# Editing a minibinder against ribosomal protein bS6

An arginine on a loop at the edge of the target's beta strands was the most distinctive residue of this site, with the starting binder gathered around both its side chain and its backbone. The target was small ribosomal subunit protein bS6 from a Lentisphaerota bacterium, and the binder was a helical protein of 84 residues. All structures and binding changes here were computed, not measured in the lab.

Target sequence: MNGVEPMMKKYDALYIFVNAPKDEGLDNLIEKVGAEITRLGGELVGSETLGKRNFARPMRKRDSGVYIRIRFAIEPDKIAALRARYAIMEEVFRVQILSVDERREQLVIDQAARRKAKAEAAAADAEEAAADADDDDSDDDR

Starting binder: SRDQIEFAFNYADFVRGDPNASPELIYRELEAIEERLREVVADPNSSDRTRRVLRDAIRAIDREIEDGTGEGLEKAYNLIESLL

Computed backbone of the complex, before any changes:
Amino acid sequence: MNGVEPMMKKYDALYIFVNAPKDEGLDNLIEKVGAEITRLGGELVGSETLGKRNFARPMRKRDSGVYIRIRFAIEPDKIAALRARYAIMEEVFRVQILSVDERREQLVIDQAARRKAKAEAAAADAEEAAADADDDDSDDDR
Amino acid sequence: SRDQIEFAFNYADFVRGDPNASPELIYRELEAIEERLREVVADPNSSDRTRRVLRDAIRAIDREIEDGTGEGLEKAYNLIESLL
Repeated sequence: MNGVEPMMKKYDALYIFVNAPKDEGLDNLIEKVGAEITRLGGELVGSETLGKRNFARPMRKRDSGVYIRIRFAIEPDKIAALRARYAIMEEVFRVQILSVDERREQLVIDQAARRKAKAEAAAADAEEAAADADDDDSDDDR
Repeated sequence: SRDQIEFAFNYADFVRGDPNASPELIYRELEAIEERLREVVADPNSSDRTRRVLRDAIRAIDREIEDGTGEGLEKAYNLIESLL
């Protein structure tokens, strides 16, 4: 291989586990699915437990599951192999792998912050206007 | 497929009820729903009605990503539910 450097891209894997009733067992499952990523040369960025939820509709006759997200970096040509590995792991009830666009992600975060700041400013203006109206209403010169 | 629609529905329900959602997390979750719906729309076995309904759900999610009001997610939830 001359002159070709591996290009790593970031992904999120969104997992559902149906057989993980306890936090300690959940950590072991996270480690197990994470090991498949590192075995293919990937690097783990972080993990997040999103929580246990009852499904609004049963999935394959299961009523609930635990949702986990792992962010990682890996060569894009390894994603098919990673998906194939998870497909045969009974522990993994479902997994969805999404690419990460950090520029777009930051843009959405910035937009949400601007919306919050605008809403707070509008609330402050409305509170000030109400206070001024109360002062005027104390006038009895009609 | 129906299995993918059920997954998208259950994930949309999870997102709408998540009290700890940061803007970053909500965005990622909405994208996950959207990608799943796009896969169903692209599936040659999907009916025309399924494709039309899910295209509407995708547009509602796009609006939710843009404005963050909760209204788009609620609409997408109801549209996806209508196929189940």

That arginine was the target's Arg57. The binder's first helix ran along its loop and across the target's Leu14, Leu50 and Tyr67. The second helix lay against the strands and the target helix spanning Arg104 to Arg115, whose far end also met the binder's third helix.

## Tyrosine 11 to valine and leucine 84 to tryptophan

The first candidate, carrying tyrosine 11 to valine and leucine 84 to tryptophan, was predicted to bind far worse than the starting design. The binder's Tyr11 had rested on the target's Leu14 and Tyr67, and its terminal Leu84 on the target's Arg57. The edited binder had no reliable placement. Valine may have been too short or tryptophan too bulky, but their effects could not be separated.

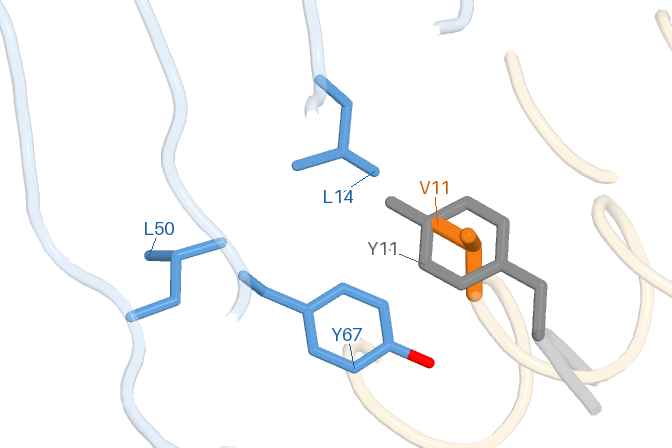
Tyrosine 11 to valine near the target's Leu14, Leu50 and Tyr67, with the old side chain gray, the new one orange and target residues blue. Throughout, dashed lines are the polar contacts of just the one model drawn; the text follows the consensus of the predictions, so the two can differ.

## Asparagine 10 to isoleucine

Relative to the starting design, asparagine 10 to isoleucine made the predicted interaction much weaker. The binder's Asn10 had nestled against the target's Phe55 and Met59 while hydrogen bonding to the backbone of Ala56 and Arg57. Isoleucine has no amide to make those bonds, which probably explained why no convincing complex emerged.

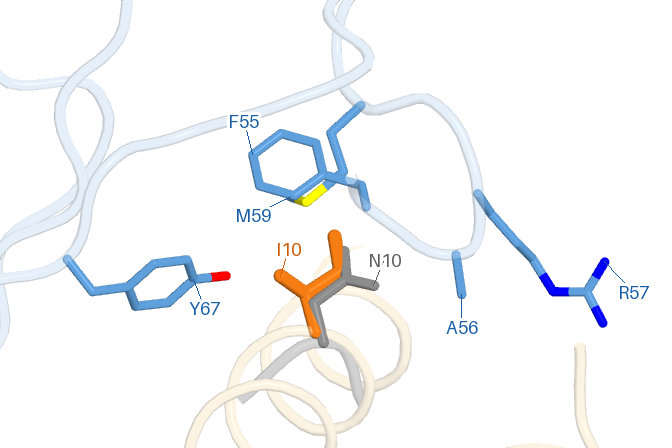
Asparagine 10 to isoleucine beside the target's Phe55, Ala56, Arg57 and Met59.

## Aspartate 18 to tryptophan and arginine 28 to asparagine

The candidate with aspartate 18 to tryptophan and arginine 28 to asparagine showed sharply reduced predicted binding. The binder's Asp18, in a loop, had only grazed the target's Arg53. Its Arg28 had formed a salt bridge with the target's Asp12, touched Val100 and hydrogen bonded to the backbone of Ser99. No dependable pose remained to show which edit did the damage.

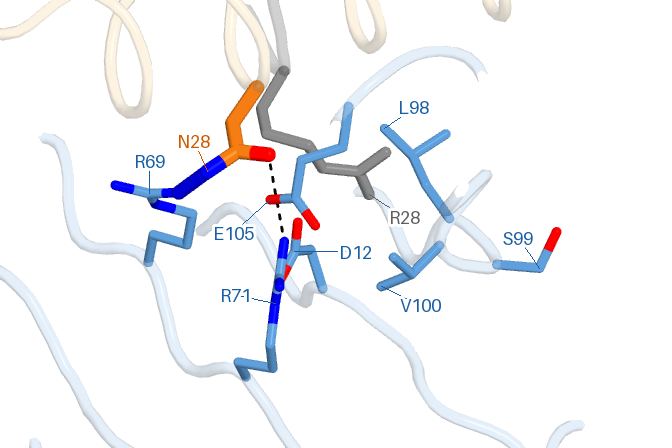
Arginine 28 to asparagine among the target's Asp12, Arg69, Arg71, Ser99 and Val100.

## Glutamate 81 to aspartate

The verdict on glutamate 81 to aspartate was improved predicted binding. Glu81, on the binder's fourth helix, had made no lasting contact, whereas Asp81 formed a salt bridge with the target's Arg57. The shorter side chain plausibly held the same charge in a better position. The binder's Leu25 also picked up the target's Arg69, and this became the best design so far.

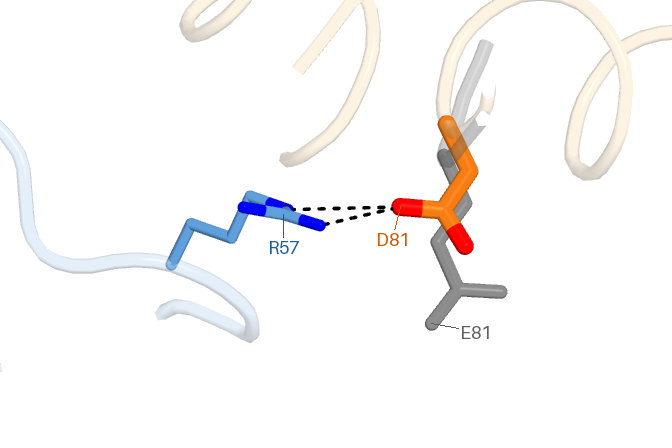
Glutamate 81 to aspartate next to the target's Arg57.

## Leucine 84 to methionine

Changing leucine 84 to methionine brought a large predicted loss of binding. The binder's Leu84 had lain against the target's Arg57, and with methionine the binder could not be placed with confidence. Leucine's branched shape may have mattered, although the contacts hardly explained so large a drop. The result suggested that the edit at position 84 could have been enough to sink the first candidate.

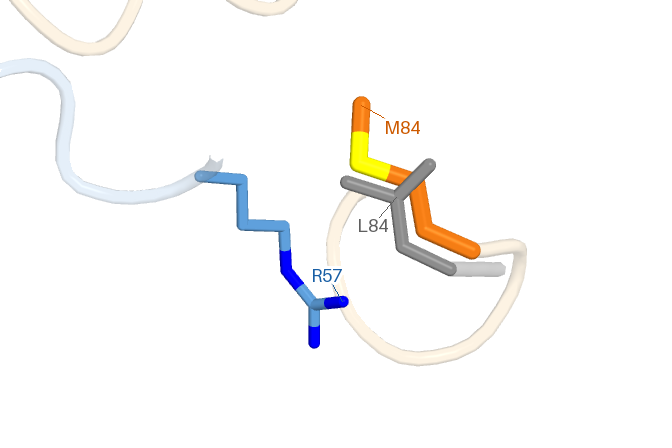
Leucine 84 to methionine beside the target's Arg57, with the variant laid onto the earlier design's pose.

## Phenylalanine 14 to valine and aspartate 62 to tryptophan

Together, phenylalanine 14 to valine and aspartate 62 to tryptophan seemed to hurt predicted binding badly, leaving no trustworthy pose. The binder's Phe14 had covered the target's Leu50, Arg53 and Tyr67, while its Asp62 had no consistent partner. Valine has less reach and suits a helix poorly, making it a natural suspect, but the tryptophan could not be ruled out.

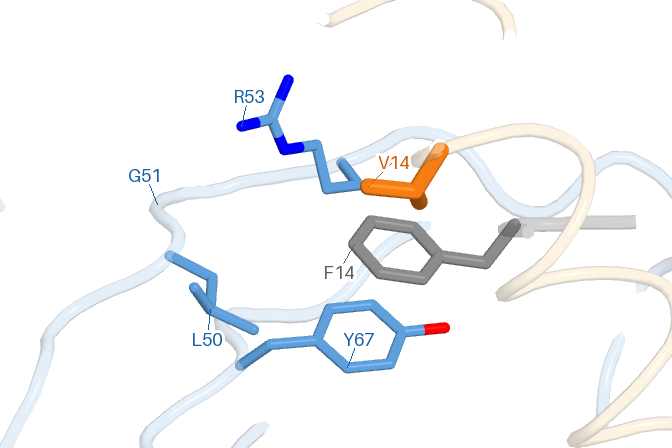
Phenylalanine 14 to valine facing the target's Leu50, Arg53 and Tyr67.

## Glutamate 6 to leucine

The binder carrying glutamate 6 to leucine outperformed the best design so far in predicted binding. Its Glu6 had merely brushed the target's Pro58 and Met59, whereas Leu6 settled against Arg57 and Met59. Methionine and the hydrocarbon stem of arginine both offer nonpolar surface, which likely suited leucine. The edit was kept, although the binder's Asp3 lost its salt bridge with the target's Arg94.

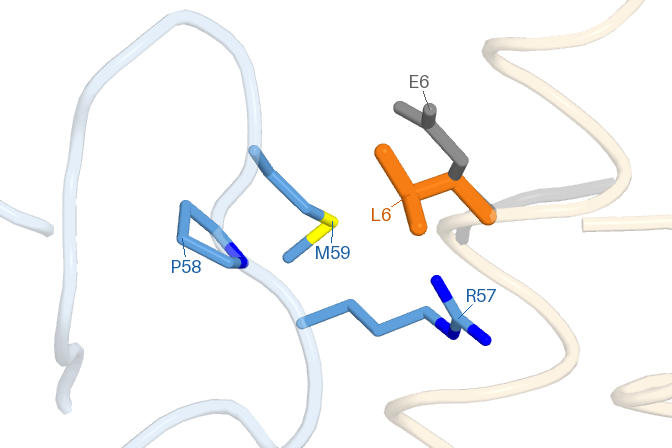
Glutamate 6 to leucine against the target's Arg57, Pro58 and Met59.

## Glutamate 29 to phenylalanine and aspartate 67 to glutamate

Compared with the best design so far, glutamate 29 to phenylalanine with aspartate 67 to glutamate made the modelled interaction stronger. The binder's Glu29 had scarcely reached the target's Leu50, but Phe29 lay on both Leu50 and Tyr67. Binder position 67 kept its backbone hydrogen bond with the target's Arg115.

Elsewhere, the binder's Asp3 regained the target's Arg94 and its Tyr11 hydrogen bonded to the backbone of the target's Leu14, while contacts with the target's Arg69 and Val100 faded. Covering nonpolar surface was a plausible source of the gain, though neither edit was made alone. Both were carried forward.

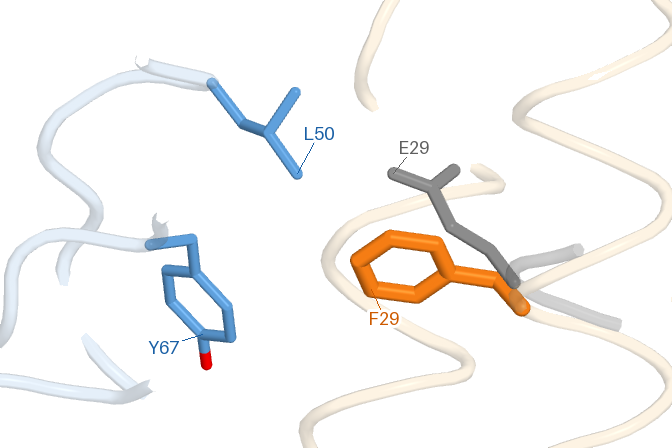
Glutamate 29 to phenylalanine beside the target's Leu50 and Tyr67.

## Tyrosine 11 to phenylalanine and phenylalanine 14 to methionine

The candidate with tyrosine 11 to phenylalanine and phenylalanine 14 to methionine showed essentially unchanged predicted binding and was not kept. The binder's Phe11 gave up the tyrosine's hydrogen bond but still touched the target's Leu14, Ile16 and Tyr67. Its Met14 held the target's Arg53 and Tyr67 while losing Leu50 and a backbone hydrogen bond with Arg53. Sizeable hydrophobic side chains apparently sufficed at both positions.

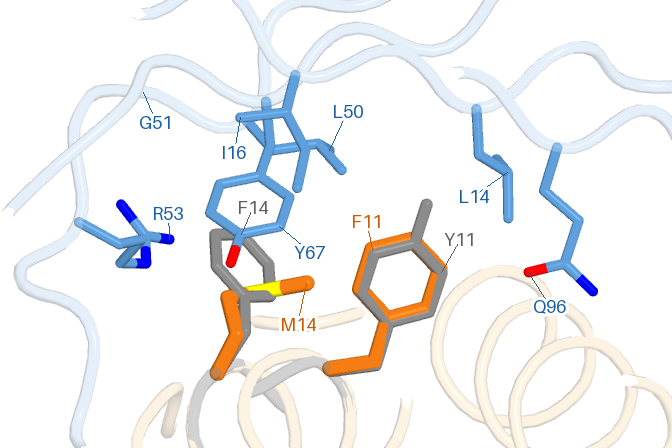
Tyrosine 11 to phenylalanine and phenylalanine 14 to methionine over the target's Leu14, Ile16, Leu50, Arg53 and Tyr67.

## Glutamate 31 to serine

For glutamate 31 to serine, the bottom line was poorer predicted binding, so it was dropped. The binder's Glu31 had lightly touched the target's Leu98 and Arg104, and serine had no stable contact. Hydrogen bonds from the binder's Glu35 to the target's Gln96, and from its Glu66 to the target's Arg115, also disappeared. A long acidic side chain may have helped by attracting Arg104, or by stabilizing the binder's helix.

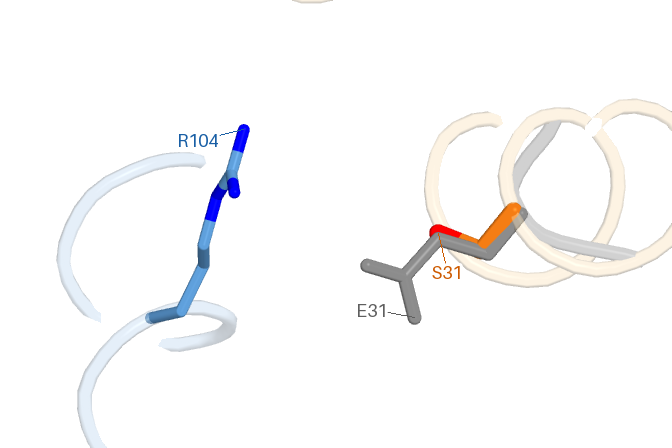
Glutamate 31 to serine opposite the target's Arg104.

## Phenylalanine 7 to leucine and tyrosine 11 to phenylalanine

When the binder took on phenylalanine 7 to leucine and tyrosine 11 to phenylalanine, the result was an improvement in predicted binding. Its Phe7 had touched the target's Ile16, Arg94 and Gln96, whereas Leu7 sat against Met59 and Arg94. The binder's Phe11 stayed on the target's Leu14 and Tyr67, without Ile16 or the hydrogen bond. Its Asp3 added a backbone hydrogen bond with the target's Arg94.

Leucine may have fitted better beside the target's loop, but the contacts gave no clear explanation, and it was never tried alone. The pair became part of the best design so far.

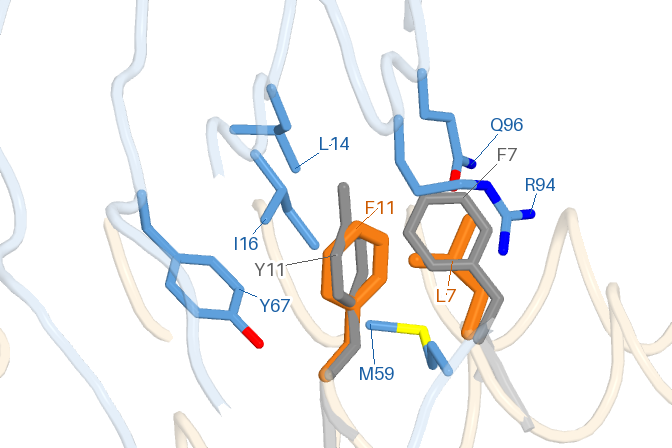
Phenylalanine 7 to leucine and tyrosine 11 to phenylalanine among the target's Leu14, Ile16, Met59, Tyr67 and Arg94.

## Arginine 28 to valine

Arginine 28 to valine seemed not to matter for predicted binding and was set aside. The binder's Arg28 had paired with the target's Asp12 and bonded to the backbone of Ser99, but also sat near the positive Arg71. Valine simply rested on the target's Asp12 and Arg69, while the binder's Pro23 and Ile26 gained contact with the target's Val108. Less repulsion and new packing may have offset the lost bonds.

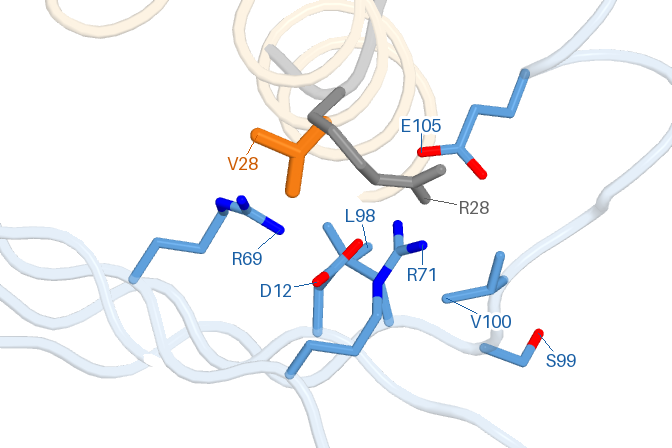
Arginine 28 to valine near the target's Asp12, Arg69, Arg71 and Ser99.

## Phenylalanine 9 to glutamine and arginine 28 to glutamine

A binder with phenylalanine 9 to glutamine and arginine 28 to glutamine matched the best design so far in predicted binding, without replacing it. Its Gln9 kept the ring's contacts with the target's Ala56 and Arg57 and added a hydrogen bond to Arg57. Its Gln28 traded the salt bridge for packing on the target's Asp12 and Arg69 and a hydrogen bond to Arg69. Arg28 again looked dispensable, shifting suspicion for the earlier collapse toward the binder's Trp18, though asparagine itself remained in question.

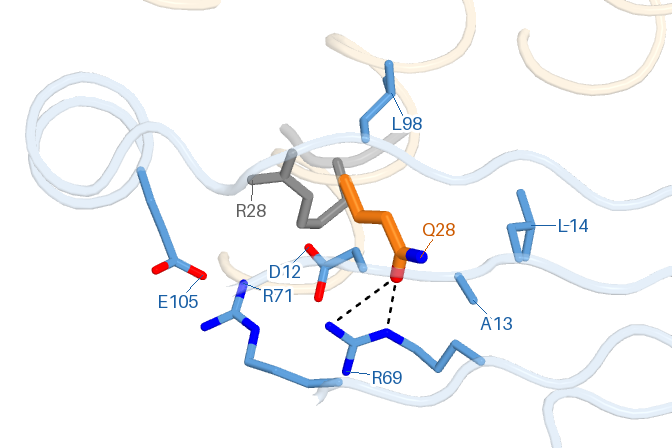
Arginine 28 to glutamine near the target's Asp12, Arg69 and Arg71.

## Aspartate 18 to glutamate

Aspartate 18 to glutamate made the computed interaction neither stronger nor weaker and was not adopted. By this stage the binder's Asp18 formed a salt bridge with the target's Arg53. Glutamate preserved it and added some packing, so either acid seemed able to reach this flexible partner.

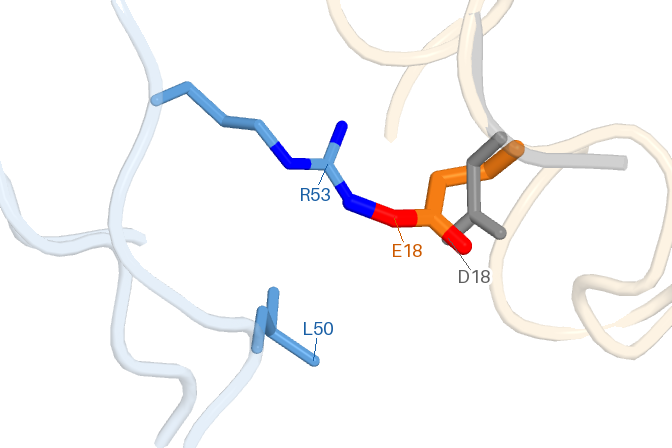
Aspartate 18 to glutamate beside the target's Leu50 and Arg53.

## Glutamate 24 to tyrosine and arginine 28 to methionine

The candidate with glutamate 24 to tyrosine and arginine 28 to methionine showed about the same predicted binding and was left behind. The binder's Glu24 had formed salt bridges with the target's Arg69 and Arg71 while lying near the negative Asp12 and Glu105. Tyrosine kept just the packing on the target's Glu105 and Ile109. The binder's Met28, with no salt bridge, lay on the target's Asp12, Leu14 and Arg69. On this patch of mixed charges, attraction and repulsion were probably lost together.

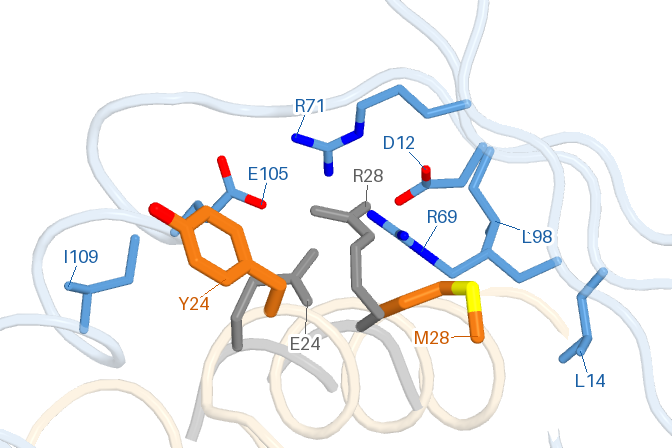
Glutamate 24 to tyrosine and arginine 28 to methionine against the target's Asp12, Leu14, Arg69, Arg71, Glu105 and Ile109.

## Alanine 32 to asparagine and isoleucine 65 to glutamine

Alanine 32 to asparagine with isoleucine 65 to glutamine left predicted binding largely unaffected, and neither was retained. The binder's Asn32 stayed on the target's Leu98 but lost alanine's backbone hydrogen bond with Gln96. Binder position 65 only skimmed the target's helix with either side chain, which may explain why a polar replacement was tolerated.

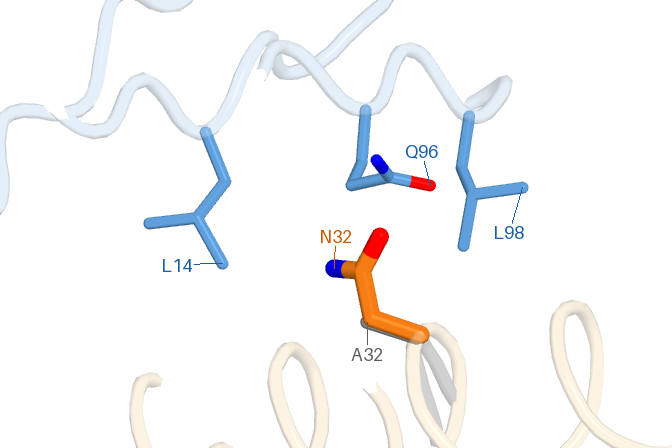
Alanine 32 to asparagine near the target's Leu14, Gln96 and Leu98.

## Glutamine 4 to glutamate

Taking on glutamine 4 to glutamate produced no real change in predicted binding, so the glutamine stayed. The binder's Gln4 had hardly touched the target's Arg94. Glu4 formed a salt bridge with it, but the binder's Asp3 lost its own, suggesting that one acid had merely displaced the other.

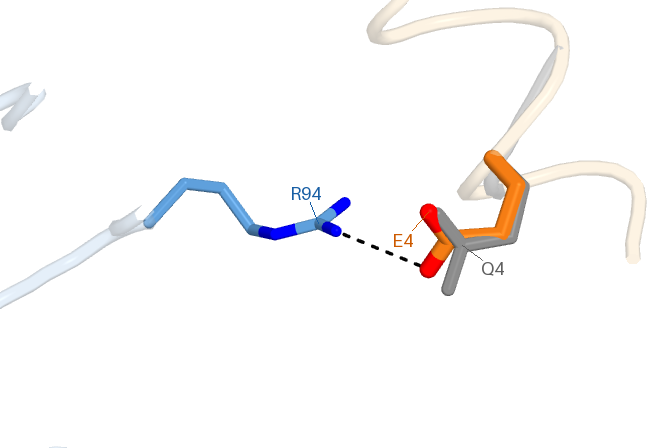
Glutamine 4 to glutamate next to the target's Arg94.

## Phenylalanine 14 to tryptophan and glutamate 67 to glutamine

Phenylalanine 14 to tryptophan with glutamate 67 to glutamine appeared to make little difference to predicted binding and was not kept. The binder's Trp14 covered the target's Leu50, Arg53 and Tyr67 as phenylalanine had. It added a backbone hydrogen bond with Arg53, while the binder's Asp18 lost its salt bridge there. The binder's Gln67 kept the backbone hydrogen bond with the target's Arg115, which evidently needed no negative charge.

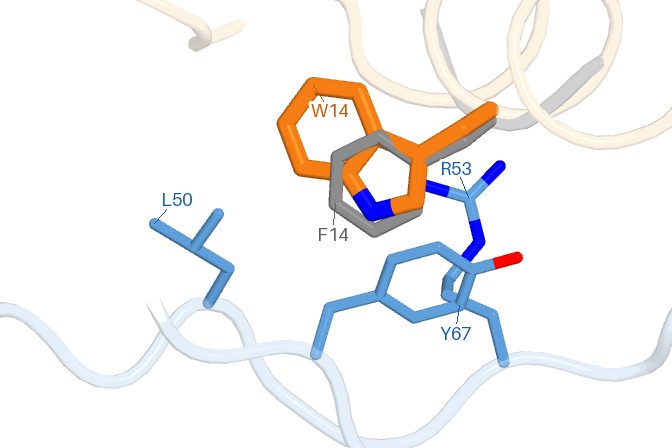
Phenylalanine 14 to tryptophan over the target's Leu50, Arg53 and Tyr67.

## Phenylalanine 29 to methionine

The binder carrying phenylalanine 29 to methionine was predicted to bind about as well as the best design so far, which stayed in place. Its Phe29 had rested on the target's Leu50 and Tyr67. Met29 lay on the target's Leu14 instead, and the binder's Phe11 lost that contact. Hydrophobic bulk seemed to count for more here than an aromatic ring.

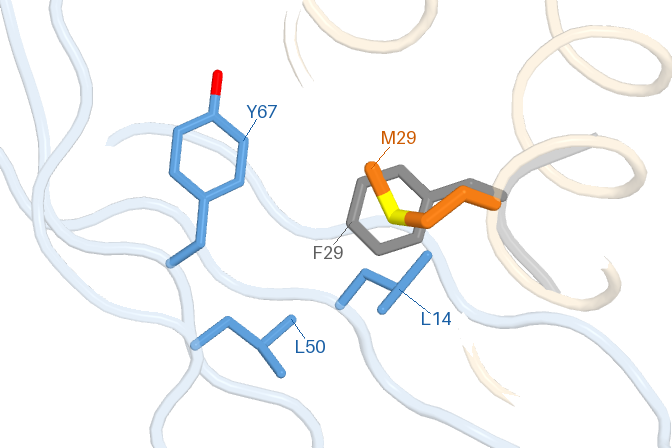
Phenylalanine 29 to methionine among the target's Leu14, Leu50 and Tyr67.

## The final design and what the target wanted

The best design overall combined glutamate 6 to leucine, phenylalanine 7 to leucine, tyrosine 11 to phenylalanine, glutamate 29 to phenylalanine, aspartate 67 to glutamate and glutamate 81 to aspartate. It was predicted to bind far better than the start, with a confidently modelled interface.

Final binder: SRDQILLAFNFADFVRGDPNASPELIYRFLEAIEERLREVVADPNSSDRTRRVLRDAIRAIDREIEEGTGEGLEKAYNLIDSLL

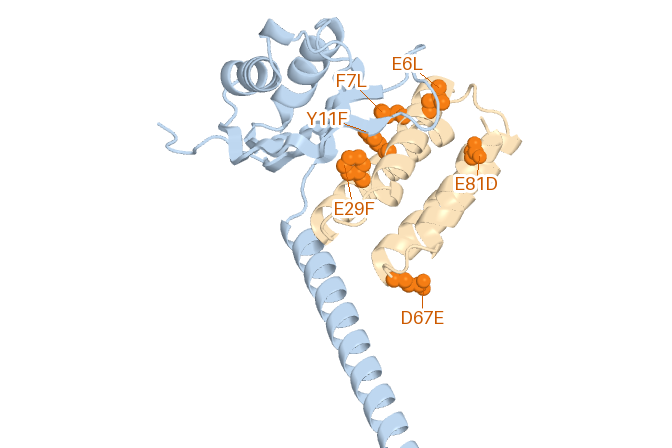
The whole final complex, with the target pale blue, the binder pale orange and the side chains that differ from the start as orange spheres.

The predictions favored a binder that enclosed the target's Arg57 loop, with Asn10 bonding to its backbone, Asp81 pairing with its charge, and leucines at 6, 7 and 84 against Arg57 or Met59. Over the target's Leu14, Leu50 and Tyr67, they favored an aromatic residue at binder position 11 and large hydrophobic ones at 14 and 29. Acids at binder positions 3, 18 and 31 suited the target's Arg94, Arg53 and Arg104, respectively, while positions 24 and 28 tolerated several uncharged replacements.

The clearest things to avoid, according to the predictions, were replacing the binder's Asn10 with a nonpolar residue, altering Leu84 even to methionine, and shortening Glu31 to serine. Valine at 11 or 14, tryptophan at 18, 62 or 84, and asparagine at 28 appeared only in pairs with large predicted losses, so each remained a suspect without individual proof.